An alanine in a loop of the alkylmercury lyase from Dermacoccaceae lies at the middle of the site considered here, offering its backbone to both chains of an antibody Fv. Every structure and every statement about binding that follows comes from computational prediction, not from measurement.

The target sequence is: MKCVLAVVPGCPHVGLAEKRFRSALEHAVAAAVDVEVIVIGDDAAAAERGFVGSPTFFIDGRDLFPAPGAVSAVACRMYRLADGRAAGVPDELELLDAVRAATTR

The starting Fv is: VH: QVQLKQSGAELVRPGASVKLSCKASGYTFTRSIMNWLKKRPGQGLEWIARILLDSGSAYYNENFKDKATLTAEKSSSNVYMQLSSLTSEDSAVYFCARVTYTGRGGSDITDYVWGTGTTVTVSS VL: DIVMTQSQKFMSTSGGDRVSITCKTSQNIRNGLAWFQQKPGQSPKLLIYSASKRYTGVSDRFTGSGSGTEFIFTISYAQSEDLADYFCHQLLTLPLTFGAGTKLELK

Co-folded model of the target and the binder:
């Protein structure tokens, strides 16, 4: 299982995103799995990975929060929380649920 | 096959607490996870919780989050599980088991080593 | 929680025969399955990990196969020392879960 956190240069959310991703994995996945943090520096790299904004969470190359119709770009990303608010990083429970779904797919 | 040494049998009263120990001698804590498991006669094993031996972070089965507390003591190579508010349903054999991952094959393991087991008997 | 189902609680052998034990899972666990042997009064012993890989020192009479949701453990030539409980265990997701076990008995 390959876990990748993709961000743009200078992303203000990288620390929180990484912490939440690692925590979700430690609660859901039995194996000791590392998170690879990568920086997406141009739009060609964004298109190659299906990166639609920073931060994006990948397990086995798939976006944990699919955004059909979104444009791949070196940009910020907004996540809609369960209460309808927008945020720069998914909350802990949403990320945990996404990790669990990806693990058993 | 090496076995982890566990503390001896416990006879305890309902409502009491007990602290079980598991010694993990002869290795480093890196990339190793200590699990605790419950075995009752006629039932399958139940996973209670685990502790990451390098960080000391513990993660619990929802069914045991108000029952069990894990700690680790690196200086003595001991891992502990405290069971609180004991009832007859807590009477079981409790195992510690250390899983070590390769890190090269994702979920591939290099070892899965069990403790000797500790019998806990809760009686009135 | 991933439910691990071993439909056979007991299996009988006359010795020298092939014994197969099935483990079904309620969700896809890929190859994250291990098989253990446990004799009375003893701790479990790992036989098979990653669905099909034999642990060091384990006889080649023991094999594992399958992936996803259906797994088979086989003893190709059952012997008296193989009389034990055998259980599957999934190592993909938390909480960790176990099959209820299959007791191999002498006929």
């Amino acid at each position: 299982m390959k876990c990748v956190l993709a961000v743009v240069p200078g992303c203000p959310h990288v620390g929180l995103a990484e912490k939440r991703f690692r925590s979700a994995l430690e609660h859901a996945v039995a194996a000791a799995v590392d998170v690879e943090v990568i920086v997406i520096g141009d739009d060609a790299a964004a298109a190659e990975r299906g990166f639609v904004g920073s931060p994006t969470f990948f397990i086995d190359g798939r976006d944990l929060f699919p955004a059909p119709g979104a444009v791949s770009a070196v940009a910020c990303r907004m996540y809609r929380l369960a209460d309808g608010r927008a945020a720069g990083v998914p909350d802990e429970l949403e990320l945990l649920d996404a990790v669990r779904a990806a693990t058993t797919r | 096959q090496v076995q982890l040494k566990q503390s001896g049998a416990e006879l305890v009263r309902p409502g009491a607490s007990v602290k079980l120990s598991c010694k993990a001698s002869g290795y480093t804590f890196t990339r190793s996870i200590m699990n605790w498991l419950k075995k009752r006669p006629g039932q399958g094993l139940e996973w209670i919780a685990r502790i990451l031996l390098d960080s000391g972070s513990a993660y619990y089965n929802e069914n045991f989050k108000d029952k069990a507390t894990l700690t680790a003591e690196k200086s003595s190579s001991n891992v502990y599980m405290q069971l609180s508010s004991l009832t007859s349903e807590d009477s079981a054999v409790y195992f510690c088991a250390r899983v070590t991952y390769t890190g090269r094959g994702g979920s591939d393991i290099t070892d899965y080593v069990w403790g000797t087991g500790t019998t806990v008997t809760v009686s009135s | 929680d991933i439910v691990m189902t071993q439909s056979q609680k007991f299996m009988s052998t006359s010795g020298g025969d092939r014994v197969s034990i099935t483990c079904k899972t309620s969700q896809n666990i890929r190859n994250g399955l291990a098989w253990f042997q446990q004799k009375p009064g003893q701790s479990p012993k790992l036989l098979i990990y990653s669905a099909s890989k034999r642990y060091t020192g384990v006889s080649d009479r023991f094999t594992g196969s399958g992936s996803g949701t259906e797994f088979i453990f086989t003893i190709s030539y059952a012997q008296s020392e193989d009389l034990a409980d055998y259980f599957c265990h999934q190592l993909l997701t938390l909480p960790l879960t176990f099959g209820a076990g299959t007791k191999l008995e002498l006929k």

Binder residues carry H: for the heavy chain or L: for the light chain, and target residues have no prefix. Numbering runs sequentially along each chain, not by an antibody scheme. The alanine is A30, in the loop following the helical residues E26 to A28. The heavy chain meets this stretch through CDR-H2 and CDR-H3, while the light chain reaches from it to D60 and the C-terminal residues A102 to R105. Each round is compared with the template, the best design so far, and its edits are discarded unless they yield a new template.

The first round, L:T93F, is predicted to be severely damaging. The CDR-L3 threonine only grazes A28, A30, T103 and T104, and with phenylalanine no reliable complex emerges. A rigid aromatic ring may fit badly between these two target segments.

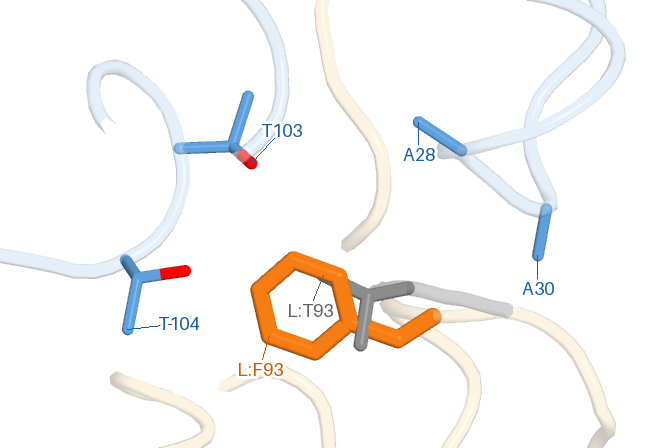
L:T93F beside A28, A30, T103 and T104, with the old side chain gray, the new one orange and target residues blue. Only one of the repeated predictions is pictured each time, with dashes for its possible hydrogen bonds; the text follows the consensus of the predictions, so the two can differ.

With L:T93E, computed binding also drops steeply. The threonine's faint contacts give way to a model that cannot place the Fv with confidence, perhaps because a carboxylate is costly to shield from water here.

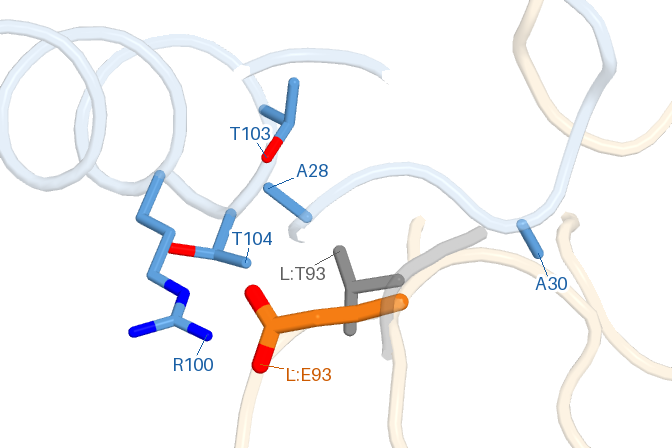
L:T93E with A28, A30, R100, T103 and T104.

L:R30D is strongly disfavored by the calculation. This CDR-L1 arginine forms a salt bridge with D60 and hydrogen bonds to the backbone of A102 and T103. The variant has no dependable binding mode, plausibly because aspartate cannot donate those bonds and would repel D60.

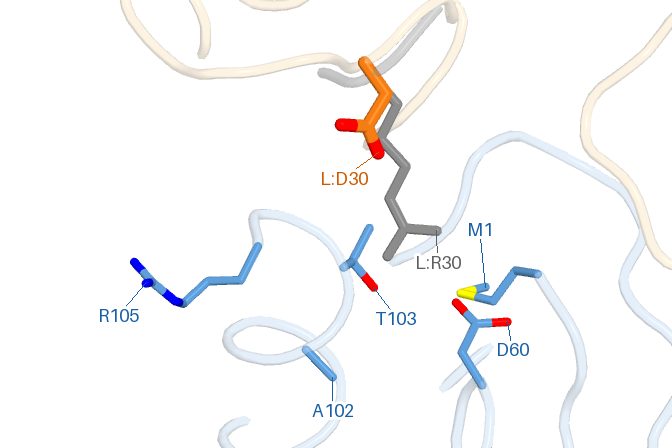
L:R30D with M1, D60, A102, T103 and R105.

L:L33V is predicted to be tolerated, without a gain. Neither side chain at this CDR-L1 position keeps contact with the target, and although L:N28 loses its hydrogen bond to the R105 backbone, the loss appears to cost little.

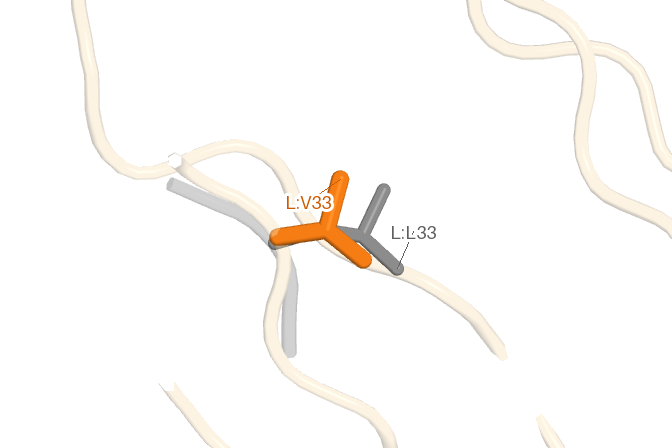
L:L33V, with no target residue near enough to draw.

After L:L92N, in CDR-L3, computed binding is about level. Asparagine preserves the backbone-to-backbone hydrogen bond with A30 and trades leucine's packing on T103 for a bond to that residue's backbone. L:T93 gains a bond to T103, and L:N28 and L:L94 come to rest against T104 and V29, respectively, but L:R30 loses its bond to T103. The exchanges seem to cancel.

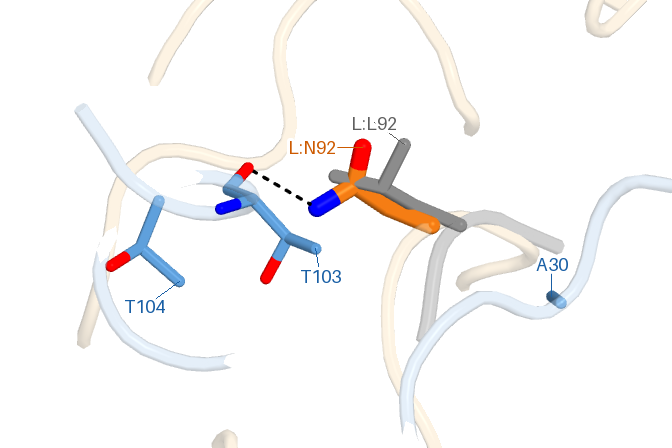
L:L92N next to A30, T103 and T104.

The L:I29V variant is a better predicted binder and becomes the template. Neither isoleucine nor valine steadily touches the target, and the new contact is on the other chain, where H:Y101 packs against A30. A subtle resettling of CDR-L1 is possible, but the contacts do not explain the gain.

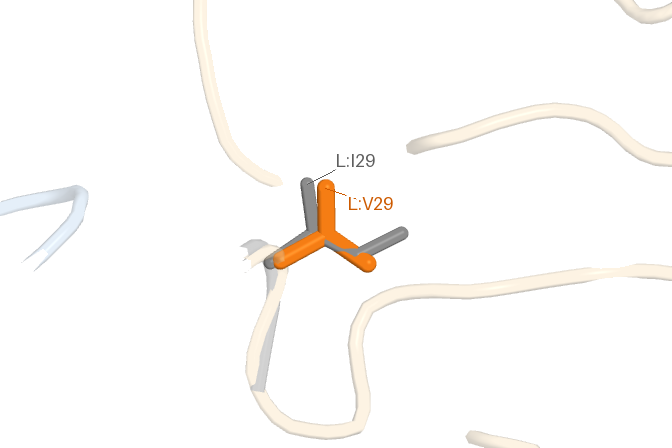
L:I29V, with no target residue within drawing range.

With L:L92V + L:L94Q, the modelled interface deteriorates sharply. These CDR-L3 leucines pair their backbones with those of A30 and A28, respectively, while L:L92 leans on T103 and L:L94 covers H27, A28 and A30. The variant cannot be positioned reliably. A beta-branched valine might strain the backbone pairing, or a polar glutamine might spoil the nonpolar contact, but the two effects cannot be separated.

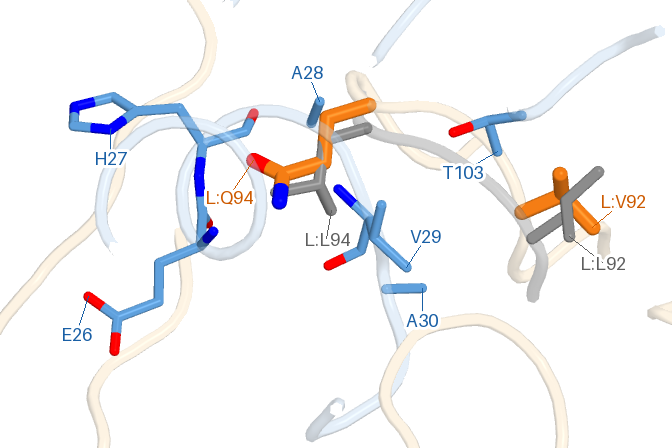
L:L92V + L:L94Q laid onto the template's pose, with E26 to A30 and T103.

L:T93L is predicted to be advantageous and joins L:I29V in the template. The threonine, which by now hydrogen bonds to the A28 backbone, gives way to a leucine lying against R100, T103 and T104. Its neighbor L:L94 adds packing on V29 and a backbone hydrogen bond to R100. Leucine probably suits the nonpolar parts of these helical side chains, being uncharged, unlike glutamate, and smaller and more adaptable than phenylalanine. Those two come before L:I29V, however, so the comparison is imperfect.

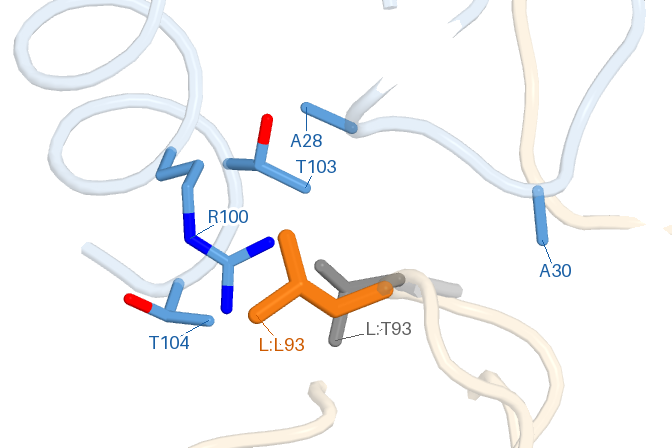
L:T93L among A28, A30, R100, T103 and T104.

H:R50M gives a far poorer predicted binder. The CDR-H2 arginine hydrogen bonds to the backbone of E26, V29 and A30 and rests on A30, whereas methionine yields no trustworthy complex. Carbonyls at the end of a helix often lack partners, and arginine can serve several at once. Methionine keeps much of the length but donates no side-chain hydrogen bonds, which probably accounts for the loss.

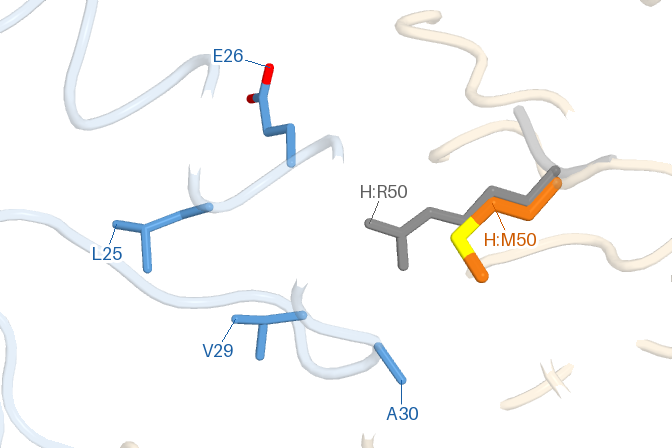
H:R50M laid onto the template's pose, with L25, E26, V29 and A30.

When L:R30H is introduced, computed binding goes down. Histidine retains the hydrogen bond to the T103 backbone but loses both the bond to A102 and the salt bridge with D60. Shorter and mostly neutral, it seems able to do only part of the arginine's work.

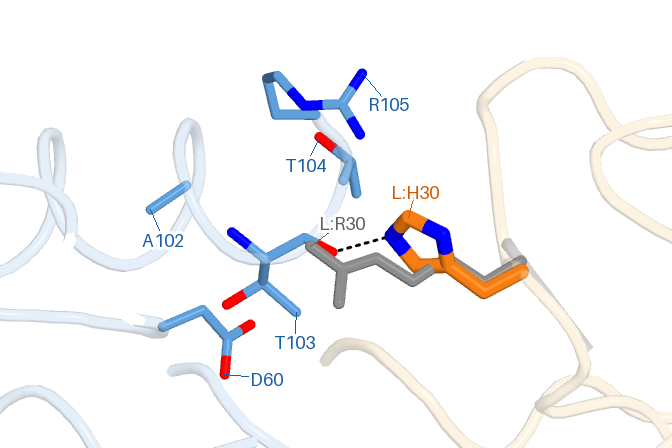
L:R30H with D60 and A102 to R105.

The pair H:R50M + L:L93S is heavily disfavored by the calculation. It removes the arginine's bonds to the target loop together with the leucine's packing against R100, T103 and T104, and no credible arrangement remains. Since H:R50M alone is already severely damaging in the prediction, this round says little about serine.

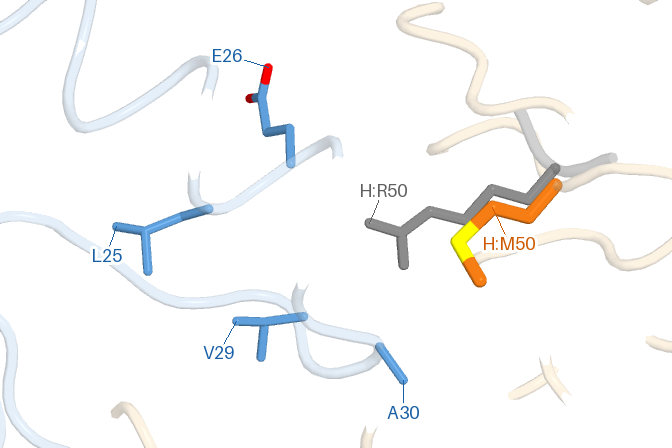
H:R50M from the paired variant, laid onto the template's pose beside L25, E26, V29 and A30.

L:R30A + L:L91N is predicted to be damaging. Alanine keeps none of the arginine's links to D60, A102 and T103, while position L:91 in CDR-L3 only brushes A30 with either side chain. H:R31 gains packing and a backbone hydrogen bond at A32, but the bonds from H:Y101 to A30 and from L:N28 to R105 disappear, as does the contact of L:L94 with V29. Loss of the arginine is a plausible cause, given the earlier rounds, though neither edit is isolated.

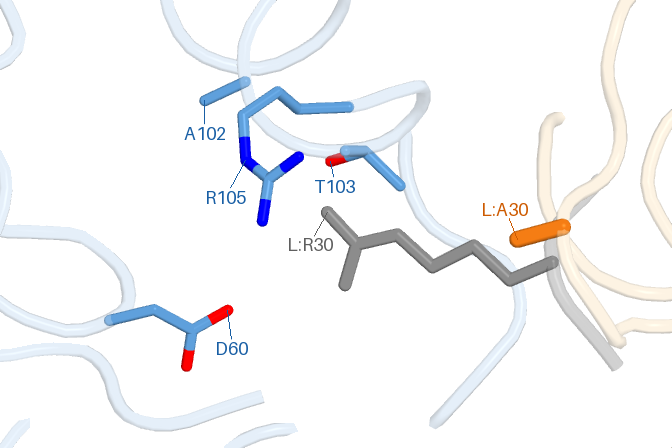
L:R30A with D60, A102, T103 and R105.

H:Y59N leaves computed binding essentially unchanged. The CDR-H2 tyrosine hydrogen bonds to E26 and lies against E26 and H27, whereas asparagine keeps only the packing on E26. H:S57 takes up a hydrogen bond to that glutamate, which may compensate. Also lost, at no evident net cost, are the H:Y101 bond to A30 and the packing of H:R50 on A30 and of L:L94 on H27.

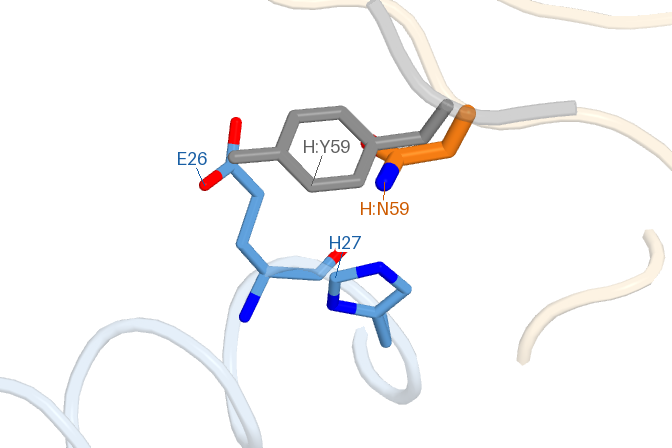
H:Y59N beside E26 and H27.

H:Y101N + L:L91M is predicted to be tolerated, though no better than the template. The CDR-H3 tyrosine bonds to the A30 backbone and covers A30 and A31, while asparagine merely skims A31 and A32. Methionine, like leucine, hardly reaches A30. L:L93 loses contact with T104, and H:R31 gains a bond to the A32 backbone that may offset the losses. In this combination the tyrosine appears dispensable.

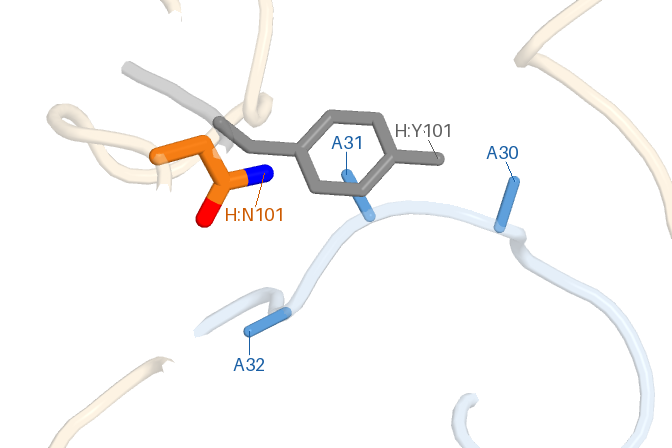
H:Y101N with A30, A31 and A32.

With H:Y101L + L:L92N, computed binding falls drastically. The edits replace the tyrosine over A30 and A31 and the leucine that pairs with the A30 backbone and touches T103 and T104, and the variant finds no reliable placement. Each position has accepted a change before, L:L92N on an earlier template. The cause could therefore be leucine at H:101, the altered surroundings of L:92, or disturbing two partners of A30 together.

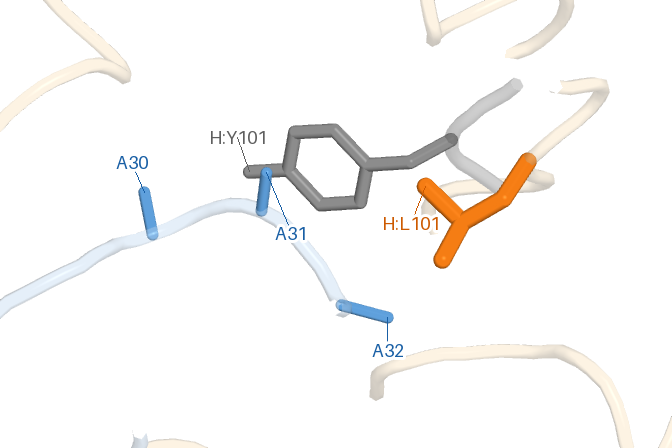
H:Y101L laid onto the template's pose, with A30, A31 and A32.

H:L52F makes a poorer predicted binder. The CDR-H2 leucine sits against E26, and phenylalanine keeps that contact while extending to A32. On the other chain, however, L:L94 loses H27 and V29. The larger ring may nudge the target away from CDR-L3, costing more than its added contact returns.

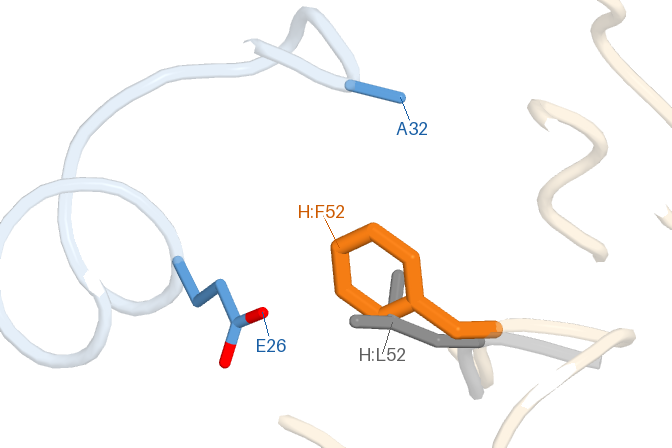
H:L52F with E26 and A32.

H:Y59N + H:S107I is favored by the calculation, and both edits enter the template. In CDR-H3, isoleucine packs against A31, which serine scarcely reaches. The changes seen with H:Y59N alone recur, including the transfer of the E26 hydrogen bond to H:S57 and the lost contacts at H27 and A30. In addition, H:R104 forms a salt bridge with D34, and L:Q27 bonds to T104. Because H:Y59N alone is neutral on the same template, the gain points to H:S107I, at least in this pairing. A nonpolar side chain suits the methyl group of A31 and may steady CDR-H3 near D34.

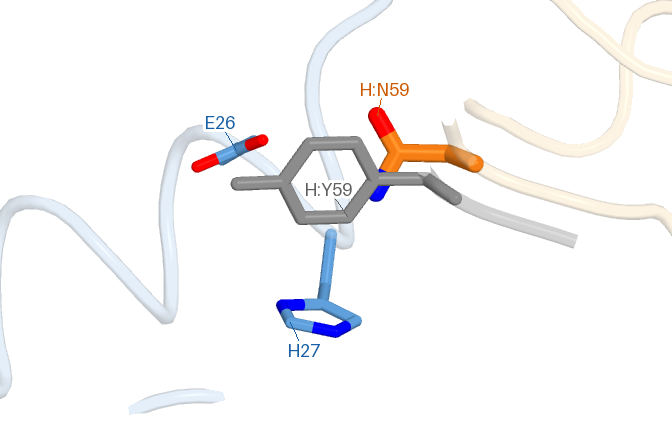
H:Y59N from the paired variant, with E26 and H27.

Under L:L91G, the modelled interface deteriorates badly. Leucine makes only glancing contact with A30, yet glycine leaves no confidently placed complex, so direct contacts do not explain the result. A side chain here may support the shape of CDR-L3, consistent with the asparagine and methionine variants both retaining a defined complex.

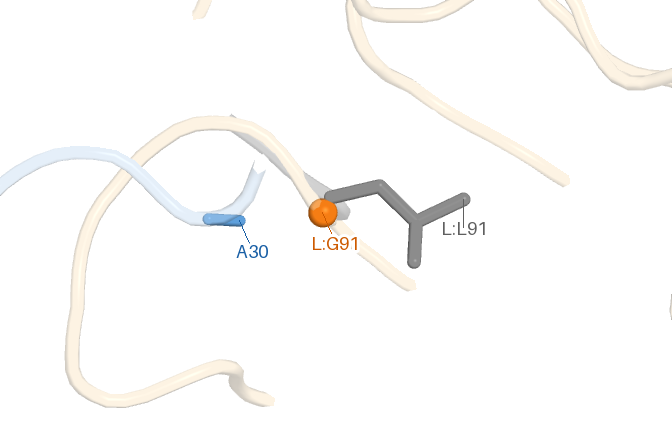
L:L91G laid onto the template's pose, near A30.

The best design overall carries L:I29V + L:T93L + H:Y59N + H:S107I. It is a far better predicted binder than the starting Fv, and its interface is modelled with confidence.

Its sequence is: VH: QVQLKQSGAELVRPGASVKLSCKASGYTFTRSIMNWLKKRPGQGLEWIARILLDSGSANYNENFKDKATLTAEKSSSNVYMQLSSLTSEDSAVYFCARVTYTGRGGIDITDYVWGTGTTVTVSS VL: DIVMTQSQKFMSTSGGDRVSITCKTSQNVRNGLAWFQQKPGQSPKLLIYSASKRYTGVSDRFTGSGSGTEFIFTISYAQSEDLADYFCHQLLLLPLTFGAGTKLELK

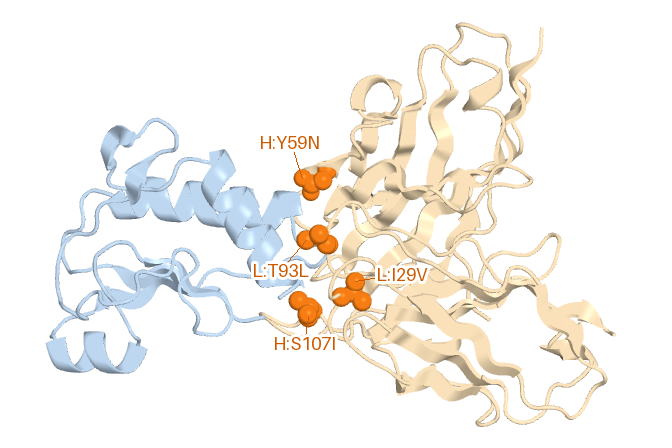
The final complex, with the target pale blue, the binder pale orange and the side chains changed from the start as orange spheres.

For this target, the predictions favor a binder that satisfies the exposed backbone around A30 and near the C-terminus. Arginine is preferred at H:50, bonding to E26, V29 and A30, and at L:30, bonding to A102 and T103 while pairing with D60. Between them, L:92 and L:94 pair with the backbone of A30 and A28, and leucines at L:92 to L:94 supply nonpolar packing, with L:93 reaching R100, T103 and T104. The calculation also favors valine at L:29 and, alongside asparagine at H:59, isoleucine at H:107 against A31, with H:S57 serving E26 and H:R104 serving D34.

The tyrosines at H:59 and H:101 appear more negotiable, although the latter is replaced without predicted loss in only one combination. The predictions argue against replacing the arginine at H:50 or L:30, placing phenylalanine or glutamate at L:93, enlarging H:52 to phenylalanine, or reducing L:91 to glycine. They also advise caution when L:92 is changed together with another partner of A30.